# Mutations in a minibinder against a Spiruromorpha ubiquitin-like domain-containing protein

The target is a ubiquitin-like domain-containing protein from Spiruromorpha, or possibly one domain of it.

Target sequence: MTLFFQRHLRVIVYNKMRQFAGDTIEIDVAATDTIRSIKEKIMEVTEIPIGIQDITFGVRSLDDEKTLKQYRIQDGYTIYSTPTYIELPDQPSL

Starting binder sequence: RNYFYEIFEDPKQRRMLRKMVEIAERNALPDDEVFRIFAKMAGIEPDEFIFRYNIAKNILRAERRRQ

Predicted structure:
């Protein structure tokens, strides 16, 4: 029996080792998943903490408390995870 | 130090992306309009443009917080 509620999103994720080219991963999601839960799924794959993830659809930052359905993000769509904090040479760790 | 130079080695691309972020924020452009207007002008793959633009936006916001 195949689950009909699963959606596959492409996520382009920040990877310091790739000089900002990003890595592509796929995650399984439901339309009712919140953006916060999406961040949790990305953290499980990449170990990037949710507190430093900025999730965008295109260039639009998405609200943690809203769902994929509210943004009309459908199967096969691409989203982006970029850091909200960029480590600067003289900046203390935040 | 401005990490913006480390991300974008081409000085024309750095200036273009900084200007695009500033224009979009000052004029409150919808995010998809920013993509449509500027991505085609840049001549780079849409996914790479979007990724770099999002990073540039976060860098500029971090710079403002340090001032």

Every structure and effect described here comes from computational prediction, not measurement.

## Helix 4 and the target's strands

Round 1 makes N58->K in binder helix 4, where the asparagine hydrogen-bonds to target T82 and the P83 backbone and lies against P83 and T84. Predicted binding is essentially unchanged, so the starting design remains the template, the best design so far and the basis for the next mutations. The lysine keeps the T82 bond and forms a salt bridge with target D54, but the binder shifts and loses contacts with target F20 and V59, which may cancel the benefit.

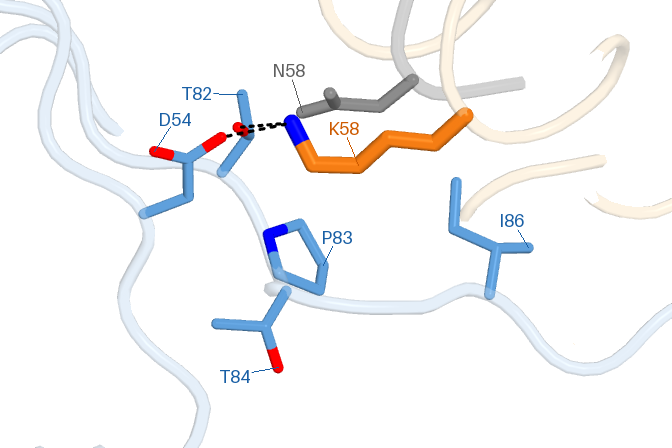
N58->K, with the old side chain in gray, the new one in orange, and target D54, T82, P83, T84 and I86 in blue. The close-ups each come from a single predicted structure, whose polar contacts are dashed; some don't hold up in repeat predictions, and the text doesn't count them.

Round 2 pairs I50->M with R66->S, both in helix 4. Binder I50 rests on target G58, V59 and Y80, while R66 has no lasting contact. The modelled interaction gets weaker, and the template stands. No reliable pose emerges, but flexible methionine may fill this site less well than branched isoleucine.

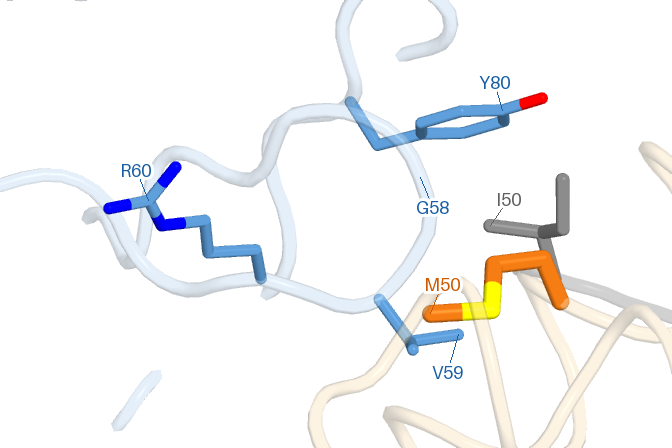
I50->M, overlaid on the template's pose, near target G58, V59, R60 and Y80.

Round 3 tries N58->I alone, replacing the amide that bonds to target T82 and the P83 backbone. The variant is a poorer predicted binder and is dropped. Its placement is uncertain, but a hydrocarbon side chain can make neither hydrogen bond, which probably accounts for the loss.

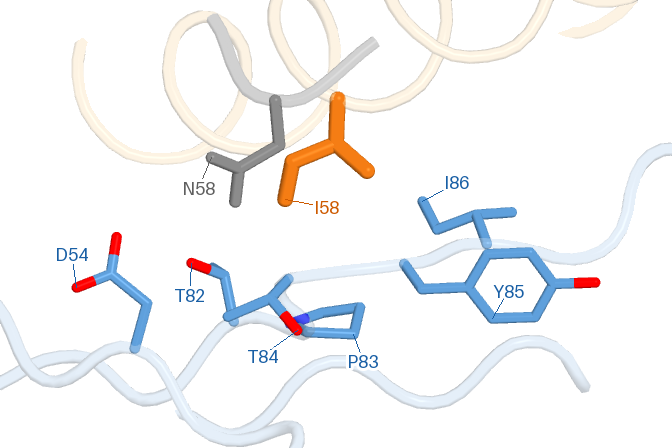
N58->I beside target D54, T82, P83, T84 and I86.

Round 4 combines N54->E and I55->F in helix 4. Binder N54 hydrogen-bonds to target T56 and the G58 backbone, and I55 nestles against target Y14, F20 and T82. The pair is predicted to destabilize the complex severely and is discarded. Without a trustworthy pose the cause is open: glutamate lacks the amide's hydrogen-bond donor, and phenylalanine may crowd its neighbours.

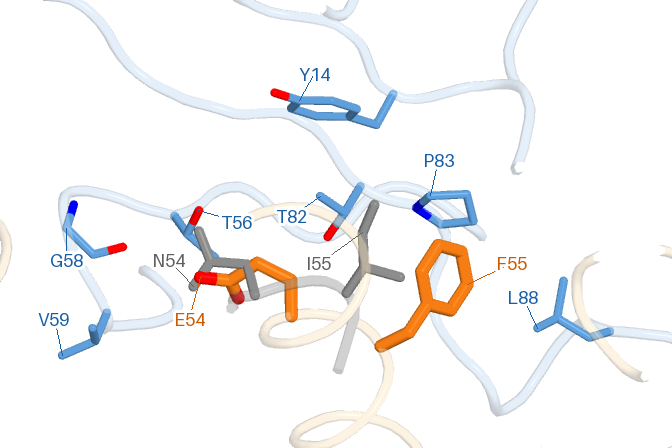
N54->E and I55->F among target Y14, T56, G58, V59 and T82.

Round 5 introduces Y3->L in helix 1, where the tyrosine covers target I86, E87 and L88, and N54->W at the amide bonded to target T56 and G58. By the model, this design is less likely to bind, and neither mutation is kept. The binding mode is unresolved, though tryptophan seems too bulky to reproduce asparagine's short-range bonds.

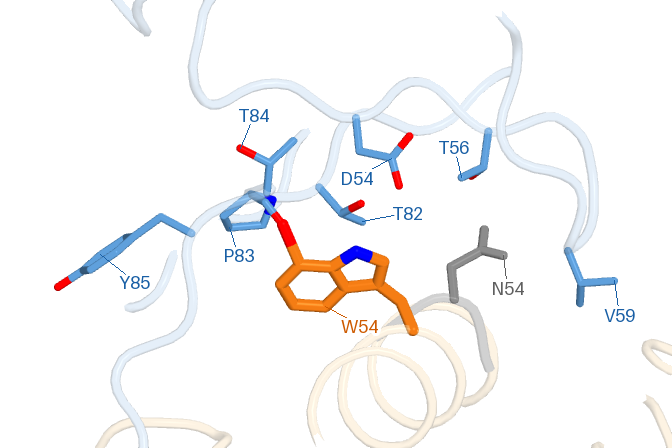
N54->W near target D54, T56, V59 and T82.

Round 6 makes I50->Q and F51->A. Binder I50 meets target G58, V59 and Y80, and its helix 4 neighbour F51 spans a broad patch including target I12, Y14, F20, Y80 and T82. The modelled interaction gets much weaker, leaving the template in place. The model cannot settle on a pose, plausibly because a polar amide and a lone methyl group remove much of the helix's hydrophobic surface.

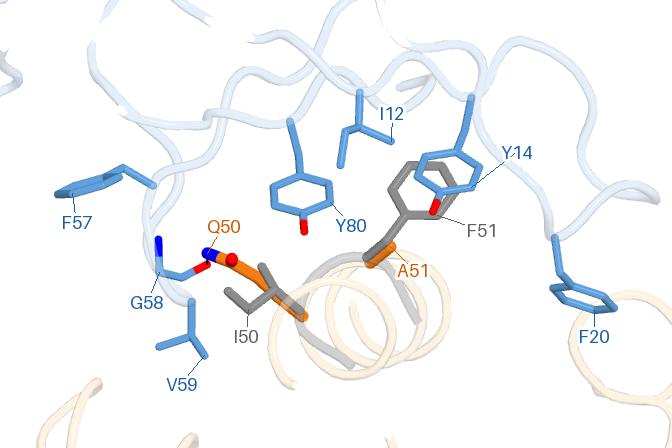
I50->Q and F51->A facing target I12, Y14, F20, G58, V59 and Y80.

Round 7 changes a loop residue with no steady target contact, D31->E, along with Y53->N in helix 4, where the tyrosine leans on target V59. Predicted binding weakens, and the pair is set aside. No dependable pose is available. Asparagine may suit the helix and the nearby valine poorly, but its effect cannot be separated from the loop mutation.

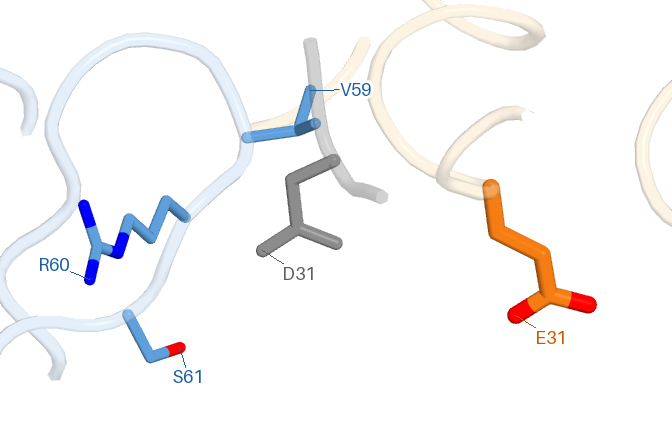
D31->E, overlaid on the template's pose, near target V59, R60 and S61.

Round 8 applies I50->F, at the contact with target G58, V59 and Y80, and R66->M, at a position with no persistent partner. The result is a poorer predicted binder that is not carried forward. Its pose is unclear, but since phenylalanine is also hydrophobic, position 50 may depend on shape as well as nonpolar character.

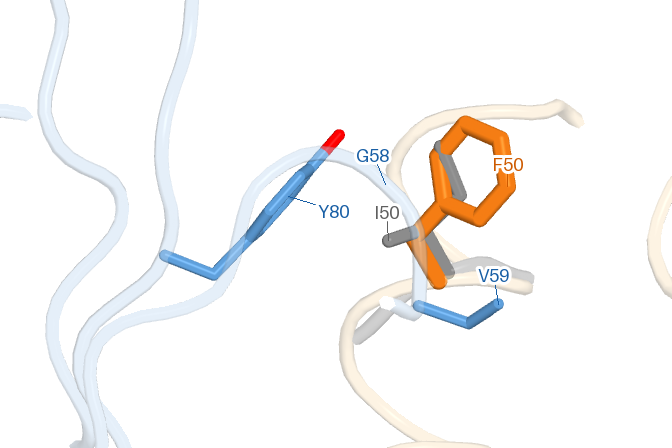
I50->F against target G58, V59 and Y80.

Round 9 joins R1->M, at the binder's N-terminus where arginine grazes target P89, with N58->D, at the hydrogen bonds to target T82 and P83. The model finds this variant far less likely to bind, and the template is retained. No convincing pose results. Aspartate cannot donate a bond to the P83 backbone and would bring negative charge near target D54, making it the likelier cause.

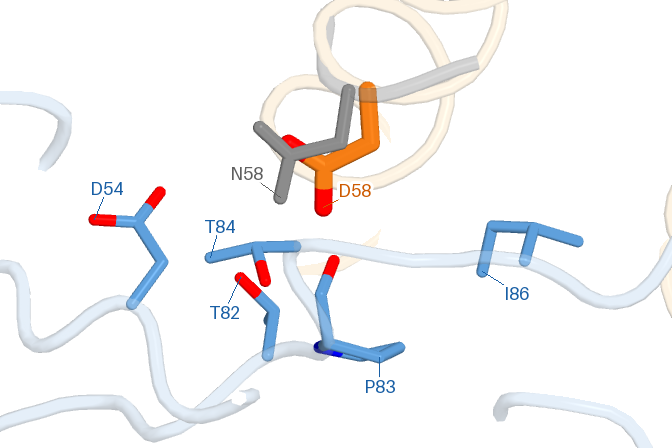
N58->D, overlaid on the template's pose, beside target D54, T82, P83 and T84.

## Helices 1, 3 and 4 along the target's loops

Round 10 tests V34->S in helix 3, which has no stable target contact, and R65->K in helix 4, where arginine brushes target T84. The modelled interaction holds about level, and the template does not change. Neither new residue engages the target steadily, consistent with both positions being peripheral.

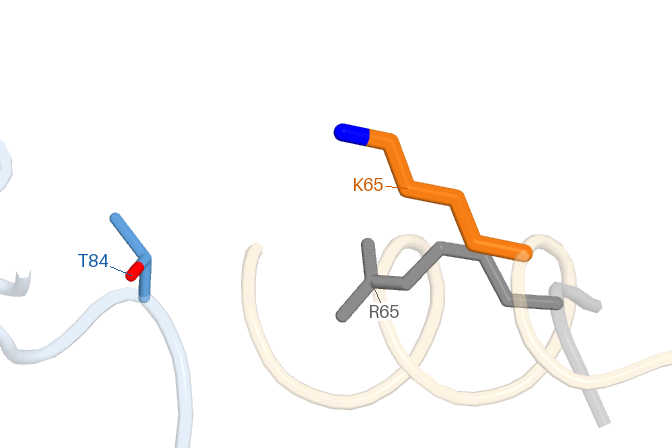
R65->K near target T84.

Round 11 combines F35->L, at a helix 3 position with no regular target contact, and N58->K, at the asparagine bonded to target T82 and P83. Together they are predicted to stabilize the complex, and this design becomes the template. Binder K58 preserves both hydrogen bonds and adds a salt bridge to target D54, while L35 only skims target V59. The pose shifts: binder R52 bonds to the target F20 backbone and A62 reaches target L88, although some contacts with target F20, T56 and V59 lapse. Because lysine alone was neutral, the gain appears to need L35, perhaps through repacking of the binder's helices.

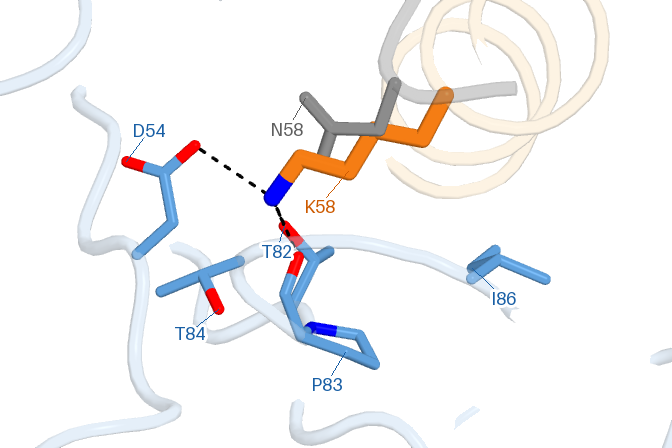
N58->K with target D54, T82, P83, T84 and I86.

Round 12 makes I7->M in helix 1, where isoleucine lightly contacts target Q19 and F20, and Y53->A, replacing the ring on target V59. The modelled interaction gets stronger, and both mutations enter the template. Binder M7 and E6 now lie against target F20, and A53 hardly reaches V59. Binder D32 meets target F57 and L35 meets G58, while the hydrogen bond from binder D47 to target Y80 is lost. Methionine's reach may help, as may a small, helix-favoring alanine; the round does not distinguish them.

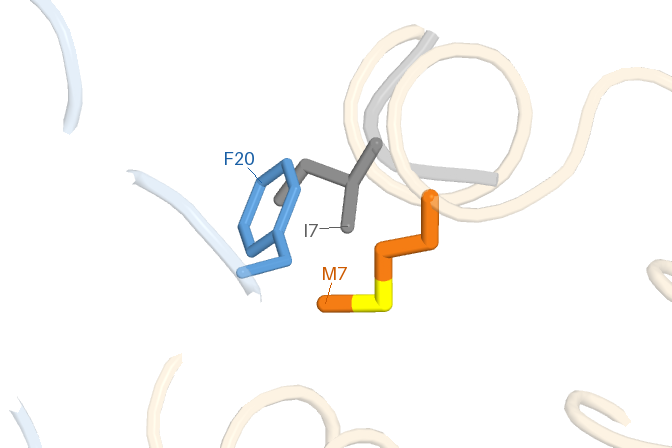
I7->M beside target F20, with the previous binder overlaid on the new pose.

Round 13 introduces I55->F and K58->Y. Binder I55 contacts target Y14, F20, T82 and I86, and K58 holds the salt bridge to target D54 and a bond to the P83 backbone. This variant is less likely to bind, by the model, and is dropped. F55 keeps the old contacts and adds target P83. Y58 hydrogen-bonds to target D54, with the salt bridge passing to binder K57, but the P83 backbone bond disappears. Binder E6 and F51 also lose target F20, suggesting that the two rings disturb the helix's seating.

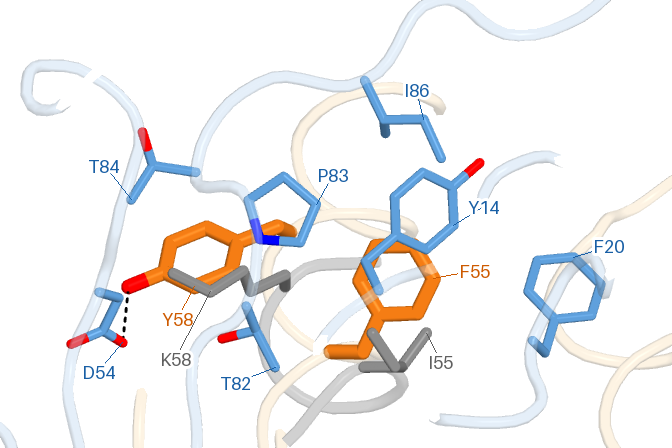
I55->F and K58->Y among target Y14, F20, D54, T82, P83 and I86.

Round 14 alters two charged residues in helix 4, D47->S and K58->E. Binder D47 pairs with target R10 and touches I12, while K58 pairs with target D54. Predicted binding falls sharply, so the template stays. The pose is undetermined, but both salt bridges would be lost, and glutamate would probably repel target D54.

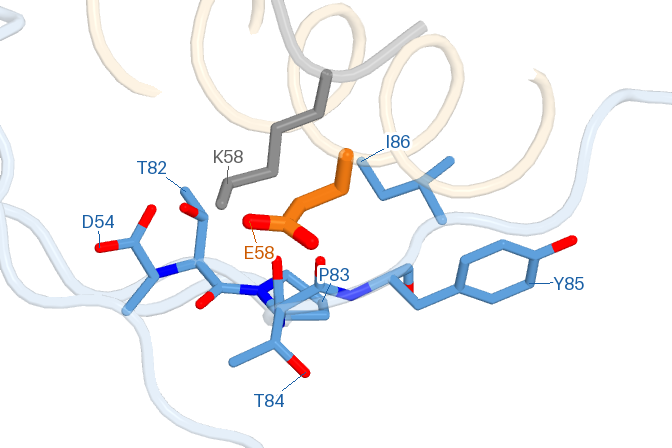
K58->E, overlaid on the template's pose, near target D54, T82 and P83.

Round 15 makes the single mutation I50->W, where isoleucine now sits on target G58 and Y80. It is predicted to destabilize the complex and is not kept. Tryptophan adds a contact with target V59, yet binder E6, D32 and L35 lose target F20, F57 and G58, respectively. The large ring may hold the rest of the binder away from the surface.

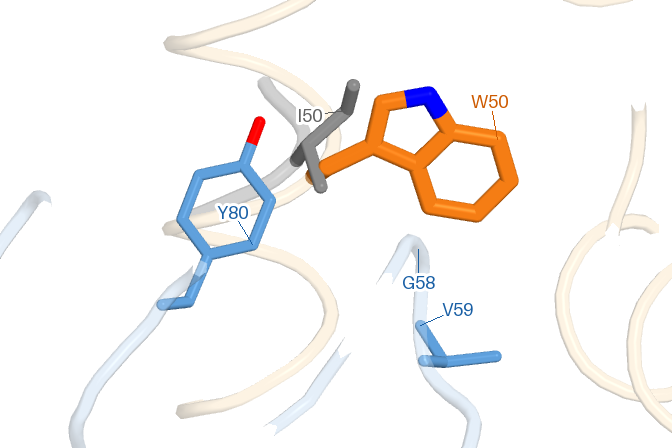
I50->W against target G58, V59 and Y80.

## The binder's connecting loop and the patch around target F20

Round 16 tries L29->H in the loop between helices 2 and 3, where leucine makes only glancing contact with target R60. The design is a better predicted binder and takes over as the template. Histidine lies against target F57, and binder D47 regains its hydrogen bond to target Y80. A polar ring may suit this edge of the interface. However, binder E6, D32 and L35 lose the same contacts as in round 15, so those losses alone explain neither outcome.

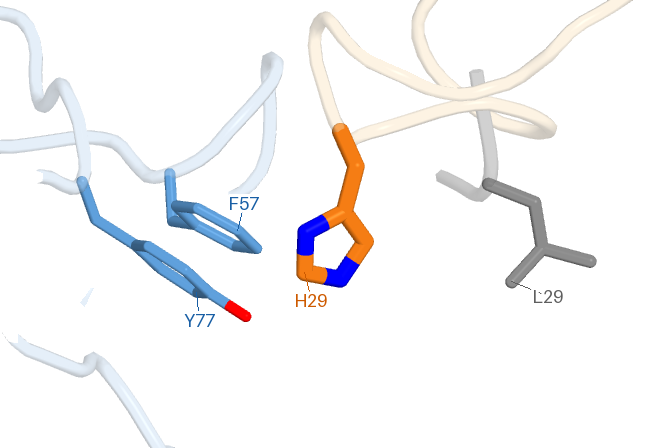
L29->H near target F57 and Y77, with the previous binder overlaid on the new pose.

Round 17 pairs F51->Y with A53->G. Binder F51 is surrounded by target I12, Y14, F20, A21, G22, Y80 and T82, while A53 just reaches target V59. The modelled interaction becomes far weaker, and both mutations are discarded. With no credible pose, two explanations remain: the added hydroxyl may fit poorly in a largely nonpolar site, and glycine may loosen helix 4.

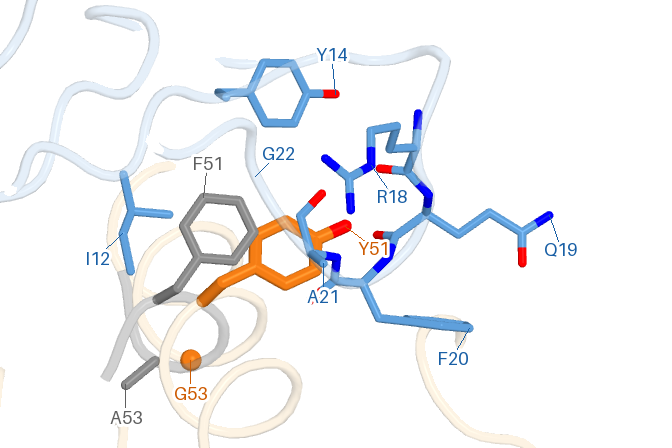
F51->Y and A53->G, overlaid on the template's pose, near target I12, Y14, F20, A21 and G22.

Round 18 makes Y3->H in helix 1 and E48->N in helix 4. Both old residues touch target F20 only lightly, and Y3 also grazes target Q19. The variant is a much poorer predicted binder, and the template is unchanged. The model gives no firm placement, and such faint contacts do not explain so large a loss.

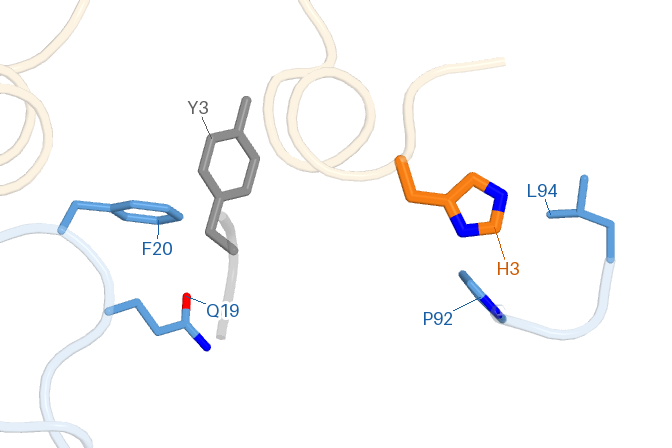
Y3->H, overlaid on the template's pose, with target Q19, F20, P92 and L94.

Round 19 combines D31->S, at a loop position without a steady partner, and F51->I, in the patch formed by target I12, Y14, F20, Y80 and their neighbours. By the model the design is more likely to bind, and it becomes the template. S31 still has no regular contact, and I51 keeps only target I12, F20 and Y80. Meanwhile binder H29 hydrogen-bonds to target R60, D47 settles against Y80, and E48 against F20. A more compact hydrophobic residue may let the helix seat better, although the serine could also contribute.

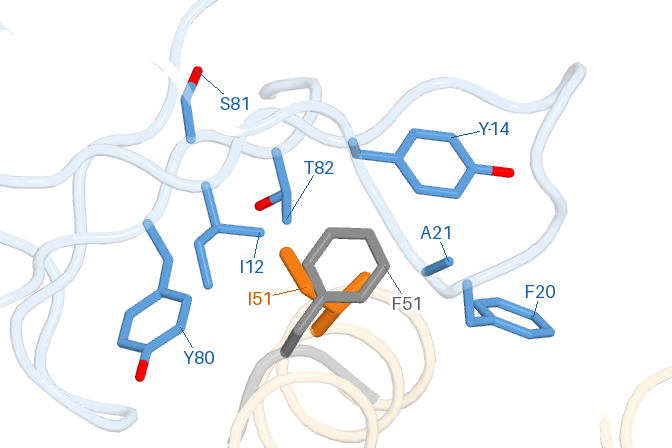
F51->I among target I12, Y14, F20, Y80 and T82.

## The interface as a whole

The best design is that of round 19, carrying I7->M, L29->H, D31->S, F35->L, F51->I, Y53->A and N58->K. It is a far better predicted binder than the starting design, and its interface is modelled with confidence.

Final binder sequence: RNYFYEMFEDPKQRRMLRKMVEIAERNAHPSDEVLRIFAKMAGIEPDEFIIRANIAKKILRAERRRQ

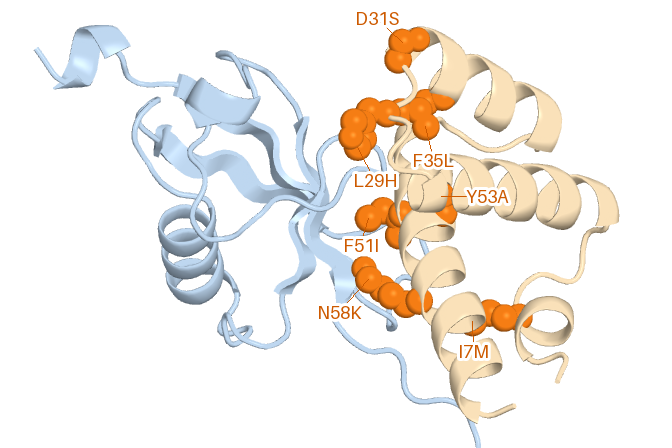
The final complex, with the target in pale blue, the binder in pale orange, and side chains that differ from the start as orange spheres.

The predictions favor a binder whose helix 4 presents compact hydrophobic side chains: I50 against target G58 and Y80, I51 against I12, F20 and Y80, and I55 against Y14, F20 and T82. Polar residues flank them. Binder D47 pairs with target R10 and bonds to Y80, N54 bonds to target T56 and the G58 backbone, and K58 pairs with target D54 while bonding to T82 and the P83 backbone. At the edges, the favored design has binder M7 on target F20, H29 at target R60, and Y3 and the end of helix 4 along target L88 and P89.

The predictions most directly disfavor tryptophan at binder position 50 and isoleucine at 58, each tested alone. Paired mutations also argue against acidic residues at 58, any tested replacement of Y3, I50 or N54, phenylalanine at 55, alanine or tyrosine at 51, and glycine or asparagine at 53. Overall, they favor matched charges, retained hydrogen bonds and hydrophobic side chains that fit, over added bulk.